User: The target is a PepSY domain-containing protein from Pseudomonadota.

Target sequence: MALAAVWAAASGLAGFLSLQTANAATPATRNCTMDAIKQSICIYEAILADVDKNYPMRGGGGIGRIVQNSTTSYSIYILQEEREDVRKYTVQVDPKGKVTILSVTEETITH

Starting nanobody, numbered sequentially along the chain: QVQLVESGGGLVQAGGSLTLSCVASGRTISTYGMGWFRQAPGKEREFVAAIIAGVGVTNYADSVKGRFTISRDDAKNTVYLQMNSLKPEETAVYYCAANDKGYIVTRERDYDYWGQGTQVTVSS

Predicted structure:
Amino acid sequence: MALAAVWAAASGLAGFLSLQTANAATPATRNCTMDAIKQSICIYEAILADVDKNYPMRGGGGIGRIVQNSTTSYSIYILQEEREDVRKYTVQVDPKGKVTILSVTEETITH
Amino acid sequence: QVQLVESGGGLVQAGGSLTLSCVASGRTISTYGMGWFRQAPGKEREFVAAIIAGVGVTNYADSVKGRFTISRDDAKNTVYLQMNSLKPEETAVYYCAANDKGYIVTRERDYDYWGQGTQVTVSS
Repeated sequence: MALAAVWAAASGLAGFLSLQTANAATPATRNCTMDAIKQSICIYEAILADVDKNYPMRGGGGIGRIVQNSTTSYSIYILQEEREDVRKYTVQVDPKGKVTILSVTEETITH
Repeated sequence: QVQLVESGGGLVQAGGSLTLSCVASGRTISTYGMGWFRQAPGKEREFVAAIIAGVGVTNYADSVKGRFTISRDDAKNTVYLQMNSLKPEETAVYYCAANDKGYIVTRERDYDYWGQGTQVTVSS
């Protein structure tokens, strides 16, 4: 799932050049290393986009909860009838703020 | 589509070493996560090792840690499994596998492409 953000203002007078602003729909570059909250947002964006792309089952209750296991490990709980599928992600954030998914494991919790 | 062909299998004495190769064709594998699995007679195919696309992050089954090394040479479109200190229970058909997601996964169903396998026999 892609998050879009729009930056503003500092591009003021350059706005005339931004008449090629088909890029106005381009989200602002997020500084993923500015603070822990922004870093977490960048991580969630990468992980949730991967769930959307690579988790095949489209029915059920959707994403029920997201658990941070550590600064680099996150579990996504996906609600299905009488079970949850859990996708556990390990990530790396480089000094430039790029998030890389290192590994994904999946398990099922039967109810 | 990616075609994977393993080679380098054969007969080796316990304690010996063997290097398996997996040559890919059809697509470059530089963006693929690569893995090795093995299947002993009468058993299910089990995970052995995986390597991420790009950086050199790897993951190993506990039973082979310290003895086996997975590596890749993207310029040759090839993945390797160096197996040292081989044990008789490691006799199996070894399979190369690829996932187009690029990260490490460890379950058989997480891999999209598979080779035909190469036999490794470790004699006591």

Model: Nothing here is measured: all structures and effects on binding are computed predictions.

User: What does I52H+K101R do to the nanobody?

Model: The pair is predicted to improve binding. In CDR2, H52 keeps the contact that isoleucine makes with target L102 and adds a hydrogen bond to the backbone of target I101. In CDR3, R101 rests against target N54 just as lysine does. The new hydrogen bond is a plausible source of the gain, though the replacements are not tested separately. This candidate becomes the parent.

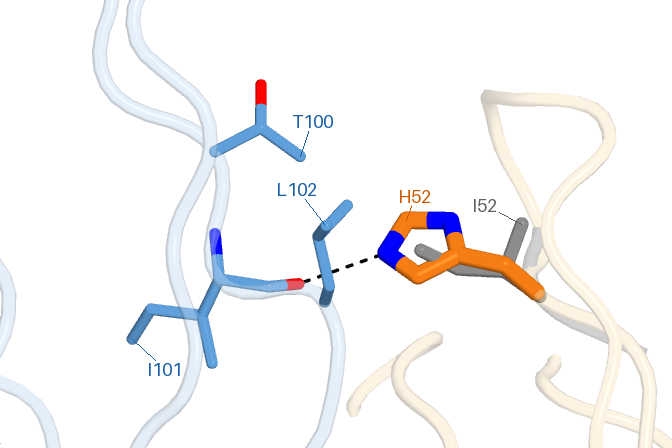
I52H is shown near target T100, I101 and L102, with the old side chain gray, the new one orange and target residues blue. Throughout, dashed lines are the polar contacts of just the one model drawn; the discussion ignores those that don't recur across predictions.

User: What about V55T+Y103Q?

Model: This candidate is predicted to bind much worse, and no reliable pose emerges. V55 in CDR2 only grazes target Q92 and L102, whereas Y103 in CDR3 hydrogen-bonds to target D50 and lies against D50, I101, L102 and V104. Losing that ring seems the likelier cause, but either replacement could contribute. The parent stays.

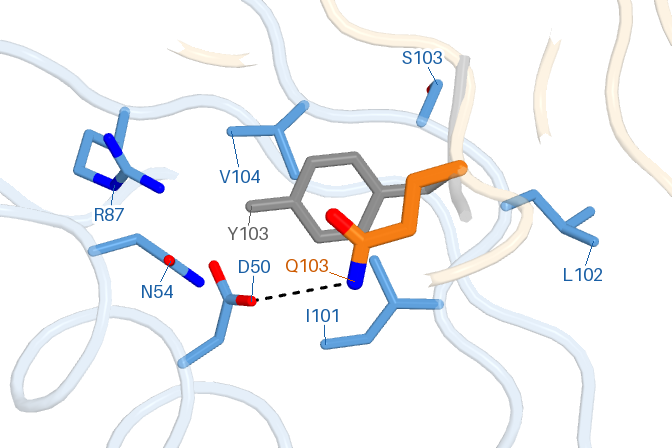
Y103Q is shown with target D50, N54, R87 and I101 through V104.

User: How does E108S fare?

Model: It is expected to help. Neither residue at this CDR3 position touches the target consistently, so contacts do not explain the gain. Removing a negative charge might suit a site containing the target's acidic D50 and E106, but that is conjecture. S108 is carried forward.

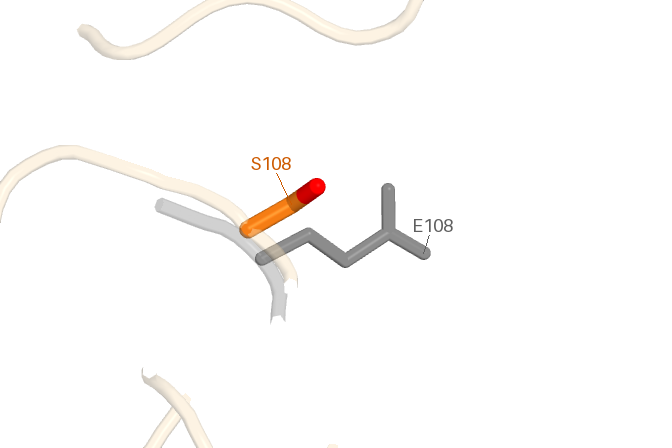
E108S is shown with no target residue close enough to draw.

User: And T106I?

Model: T106I is predicted to improve binding. The threonine in CDR3 has no lasting target contact, while isoleucine settles against target T105. A larger, nonpolar side chain probably covers more of the target's strand there. The parent now includes I106.

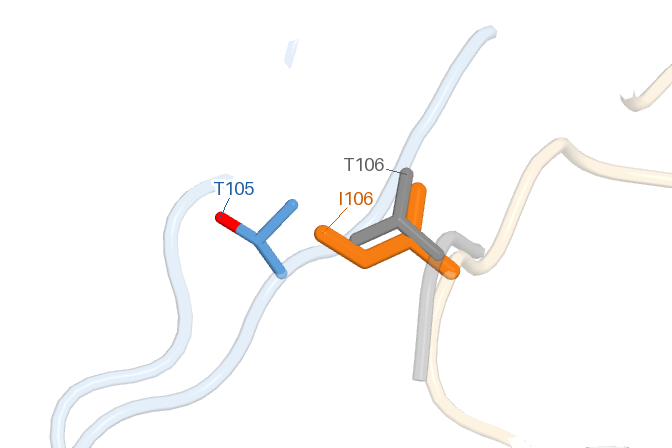
T106I is shown beside target T105.

User: What happens with V105G?

Model: It is expected to hurt badly. V105 in CDR3 only brushes target V104, but glycine loses that contact and alters those around it. Binder I104 loses its backbone hydrogen bonding to target V104 and its contact with S103, and binder Y103 no longer lies against target D50.

New contacts from binder V55, Y103 and R107 to target T100, S103 and T105, respectively, do not compensate. Valine favors an extended backbone, so it may hold the loop in a shape that flexible glycine cannot maintain. V105 stays.

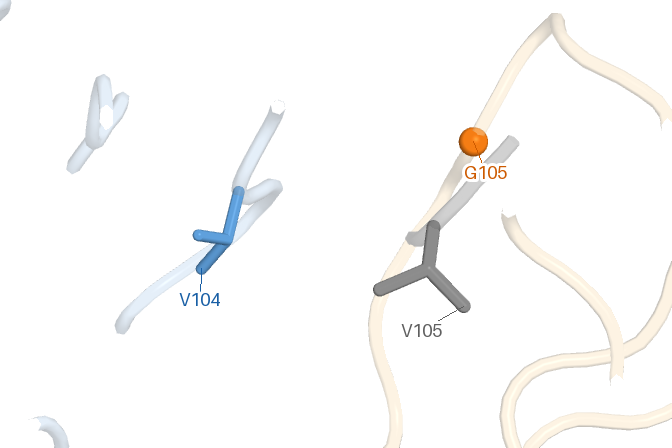
V105G is shown beside target V104.

User: What does I104L do?

Model: The replacement is predicted to impair binding severely. In the parent, I104 of CDR3 forms backbone hydrogen bonds with target L102 and V104, like a neighboring strand in a sheet, and leans on target S103. With leucine, the complex cannot be modelled with confidence. Leucine is the same size but branches farther from the backbone, so shape may matter here. It is not kept.

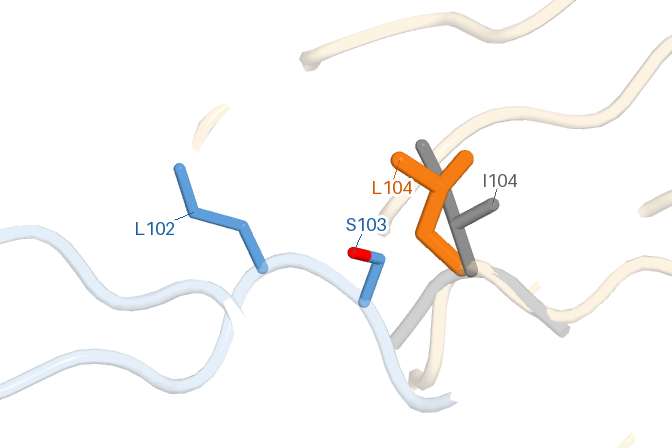
I104L is shown near target L102 and S103, with the variant laid onto the parent's pose.

User: How about I104V+V105I?

Model: Together they are predicted to be very harmful. No dependable pose shows what becomes of binder I104's backbone pairing or binder V105's light contact with target V104. Both positions stay nonpolar and branched next to the backbone, which suggests that these properties alone are not enough. The individual effects cannot be separated here, and the parent is unchanged.

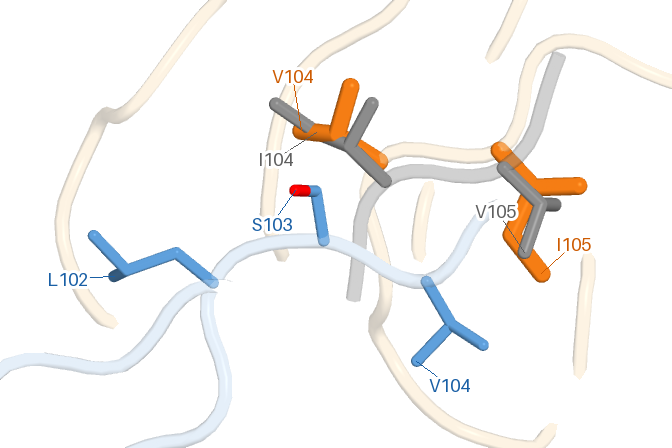
I104V+V105I is shown near target L102, S103 and V104, with the variant laid onto the parent's pose.

User: What is the effect of H52T+R107L?

Model: Much worse binding is predicted, with no trustworthy placement of the nanobody. Threonine may be too short to reproduce H52's hydrogen bond to the target I101 backbone. Leucine cannot form the salt bridge that R107 in CDR3 makes with target E106. Either could be responsible, and neither is kept.

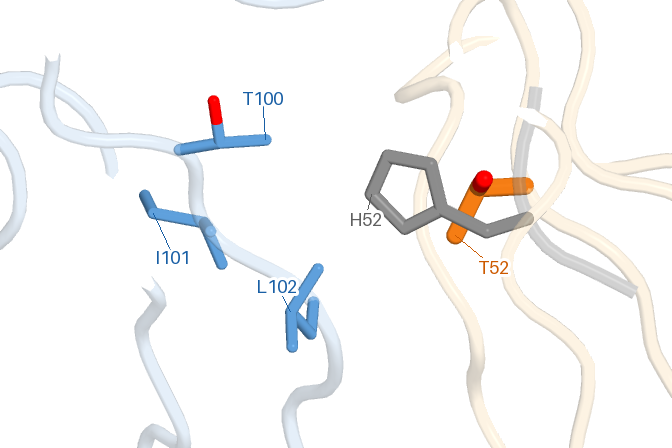
H52T is shown near target T100, I101 and L102.

User: And R107L alone?

Model: By itself, it is expected to hurt greatly. Arginine both lies along target E106 and pairs with its negative charge, while leucine only skims it. Losing the salt bridge and close contact probably explains the drop. This could account for the previous result, although it does not show that H52T is tolerated. R107 remains.

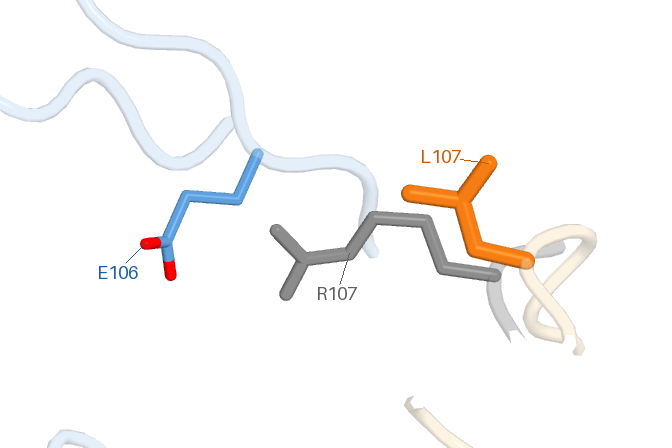
R107L is shown beside target E106.

User: What does Y103T do?

Model: This candidate is predicted to bind far worse, and its pose is uncertain. Threonine has a hydroxyl, but on a much shorter side chain. It probably cannot reach target D50 while also covering target I101, L102 and V104 as tyrosine does. The parent keeps Y103.

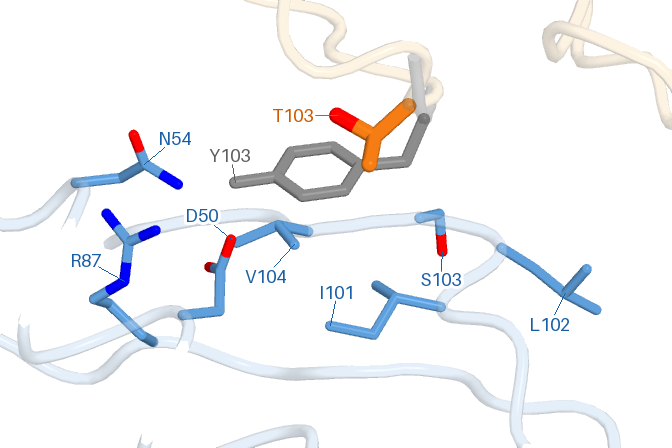
Y103T is shown with target D50, N54, R87 and I101 through V104, with the variant laid onto the parent's pose.

User: How does I104V fare on its own?

Model: It is predicted to be very harmful, leaving no reliable pose. Valine retains isoleucine's branching and is just one carbon smaller, yet this is enough for a large loss without V105I. Since leucine also fares poorly, both size and shape may matter for sitting against target S103 and keeping the backbones paired. I104 stays.

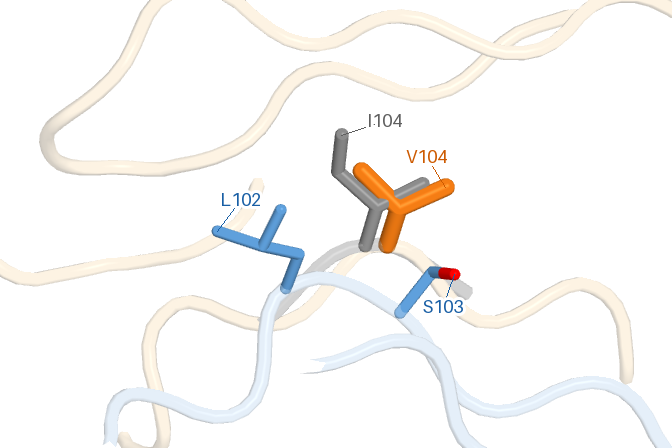
I104V is shown near target L102 and S103.

User: What about V55A?

Model: V55A is predicted to be harmless, with no clear gain. Binder V55 lightly touches target Q92 and L102, and alanine keeps only the faint contact with L102. This edge position seems to contribute little, which fits Y103Q being the main problem in V55T+Y103Q without proving it. The parent retains valine.

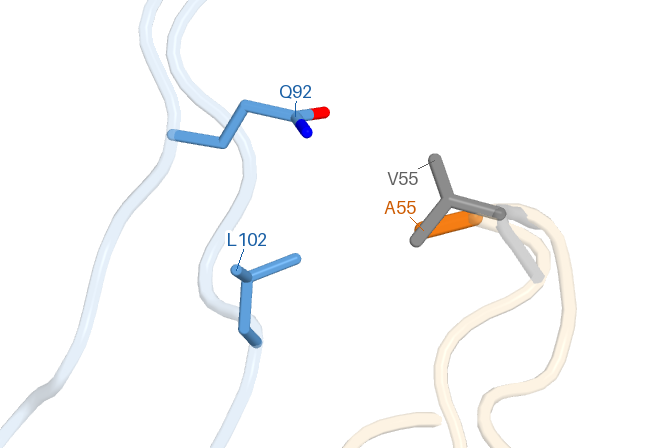
V55A is shown near target Q92 and L102.

User: What follows from H52V+R109H?

Model: The pair is predicted to impair binding greatly. Binder V52 still meets target L102 but cannot make histidine's hydrogen bond to the I101 backbone. In CDR3, H109 loses arginine's slight contact with target E106, and binder D110 now lies near that same glutamate. A lost hydrogen bond and repulsion between negative charges could both contribute. Neither replacement is adopted.

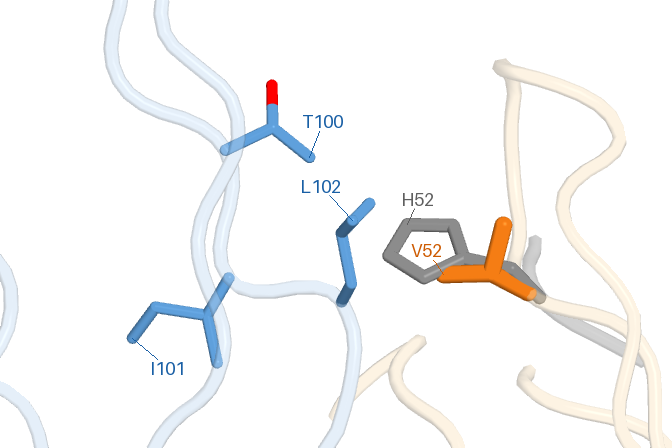
H52V is shown near target T100, I101 and L102.

User: And H52V+R107K?

Model: This combination is expected to hurt a great deal. Valine again contacts target L102 without the hydrogen bond to I101. Binder K107 keeps a positive charge but only grazes target E106, with no salt bridge. Arginine's reach and broad charged tip may fit better, though lysine's effect cannot be separated from valine's. The parent stands.

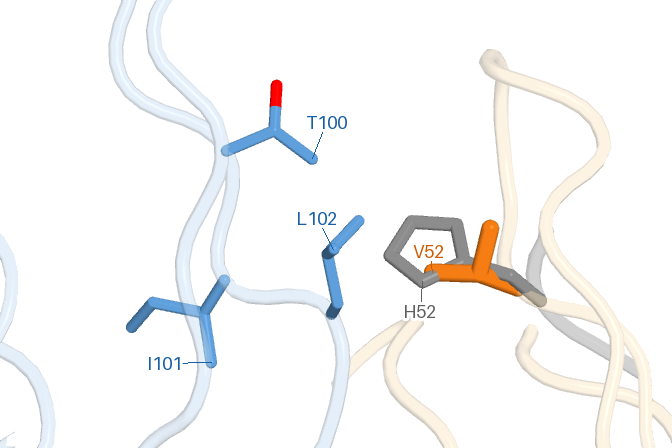
H52V from this pair is shown with target T100, I101 and L102.

User: What does I104H do?

Model: Far worse binding is predicted, and the nanobody has no convincing position on the target. Histidine puts a flat, polar ring where isoleucine rests against target S103. Backbone hydrogen bonds need no particular side chain in principle, but the results with histidine, leucine and valine suggest that this pairing depends on a close side-chain fit. Isoleucine is retained.

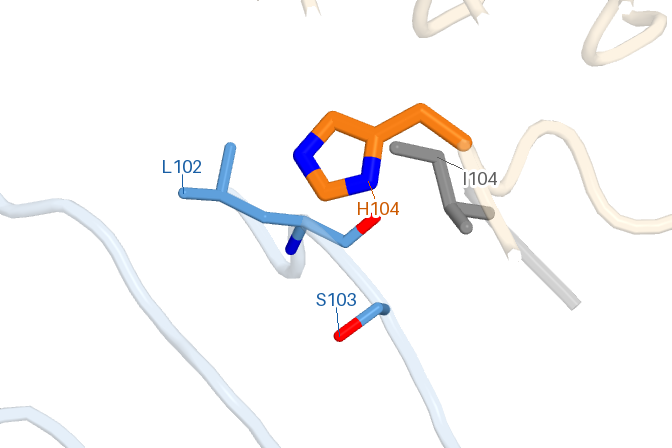
I104H is shown near target L102 and S103.

User: How about R101K+I106L?

Model: Predicted binding is about the same. Binder K101 lies against target N54 as arginine does, and binder L106 takes over isoleucine's contact with target T105. Both positions appear to accept a similar side chain. This also hints that I52H supplies the gain in the first candidate, although opposing effects could cancel here. The parent keeps R101 and I106.

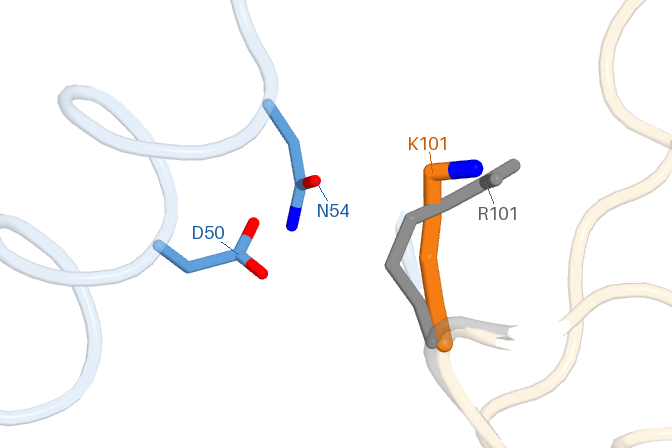
R101K is shown near target D50 and N54.

User: What happens with Y103F+R107W?

Model: The candidate is predicted to bind much worse and has no dependable pose. Phenylalanine lacks the hydroxyl that Y103 offers target D50, and tryptophan lacks the charge that R107 offers target E106. Partners for both acidic residues disappear together, so the loss cannot be assigned to either replacement. Both are dropped.

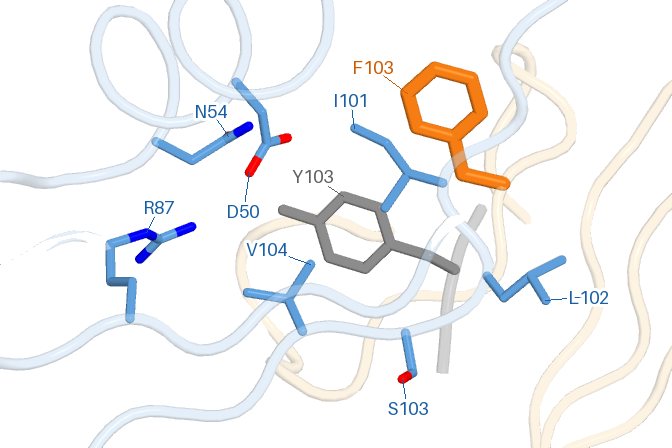
Y103F from this pair is shown with target D50, N54, R87 and I101 through V104.

User: What about H52Y?

Model: H52Y is expected to hurt severely, and the binding arrangement becomes uncertain. Tyrosine can form hydrogen bonds, but it is larger than histidine and holds its polar group farther out. It may not fit beside target L102 while reaching the backbone of I101. H52 stays.

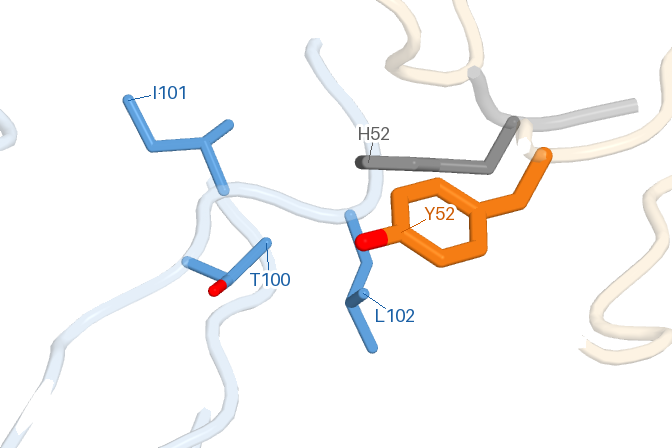
H52Y is shown near target T100, I101 and L102.

User: And Y103F alone?

Model: It is predicted to be very harmful, with no reliable pose. The ring that lies against target I101, L102 and V104 is preserved and only the hydroxyl is removed, which points to the hydrogen bond with target D50. Taken with the threonine result, this suggests that the position needs a hydroxyl held at the end of a ring. The parent is unchanged.

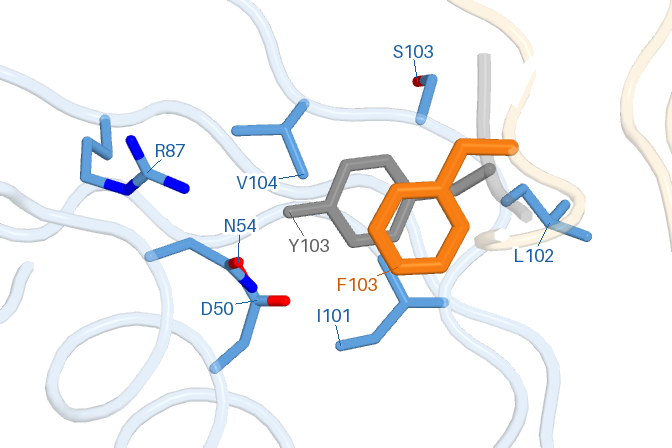
Y103F alone is shown with target D50, N54, R87 and I101 through V104.

User: Which design is best overall?

Model: It is the parent carrying I52H+K101R+T106I+E108S. It is predicted to bind far better than the starting nanobody, though confidence in its modelled interface is moderate.

Final sequence: QVQLVESGGGLVQAGGSLTLSCVASGRTISTYGMGWFRQAPGKEREFVAAIHAGVGVTNYADSVKGRFTISRDDAKNTVYLQMNSLKPEETAVYYCAANDRGYIVIRSRDYDYWGQGTQVTVSS

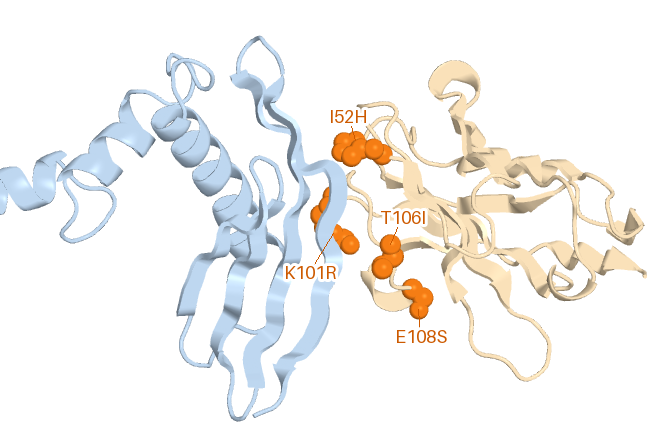
The whole final complex is shown with the target pale blue, the binder pale orange and the side chains that differ from the start as orange spheres.

User: What does this target want from a binder?

Model: The predictions favor a CDR3 that pairs with the target's strand around L102 to V104 and supplies partners for the acidic residues on either side. Binder position 103 wants tyrosine, to cover nonpolar strand residues and hydrogen-bond to D50 on the target's helix. Binder 104 wants isoleucine at the backbone pairing, apparently supported by valine at 105. Binder 107 wants arginine for the salt bridge to target E106.

Around that core, the predictions favor histidine at binder 52 to reach the target I101 backbone, isoleucine or leucine at 106 against target T105, and arginine or lysine at 101 against target N54. Serine is preferred to glutamate at binder 108 for reasons the contacts leave unclear, and 55 accepts valine or alanine.

They argue against glycine at binder 105, tyrosine at 52, losing the salt bridge from 107 and, more tentatively, leaving an acidic binder residue near target E106. Even replacements as conservative as Y103F, I104V and I104L carry a large predicted cost to binding.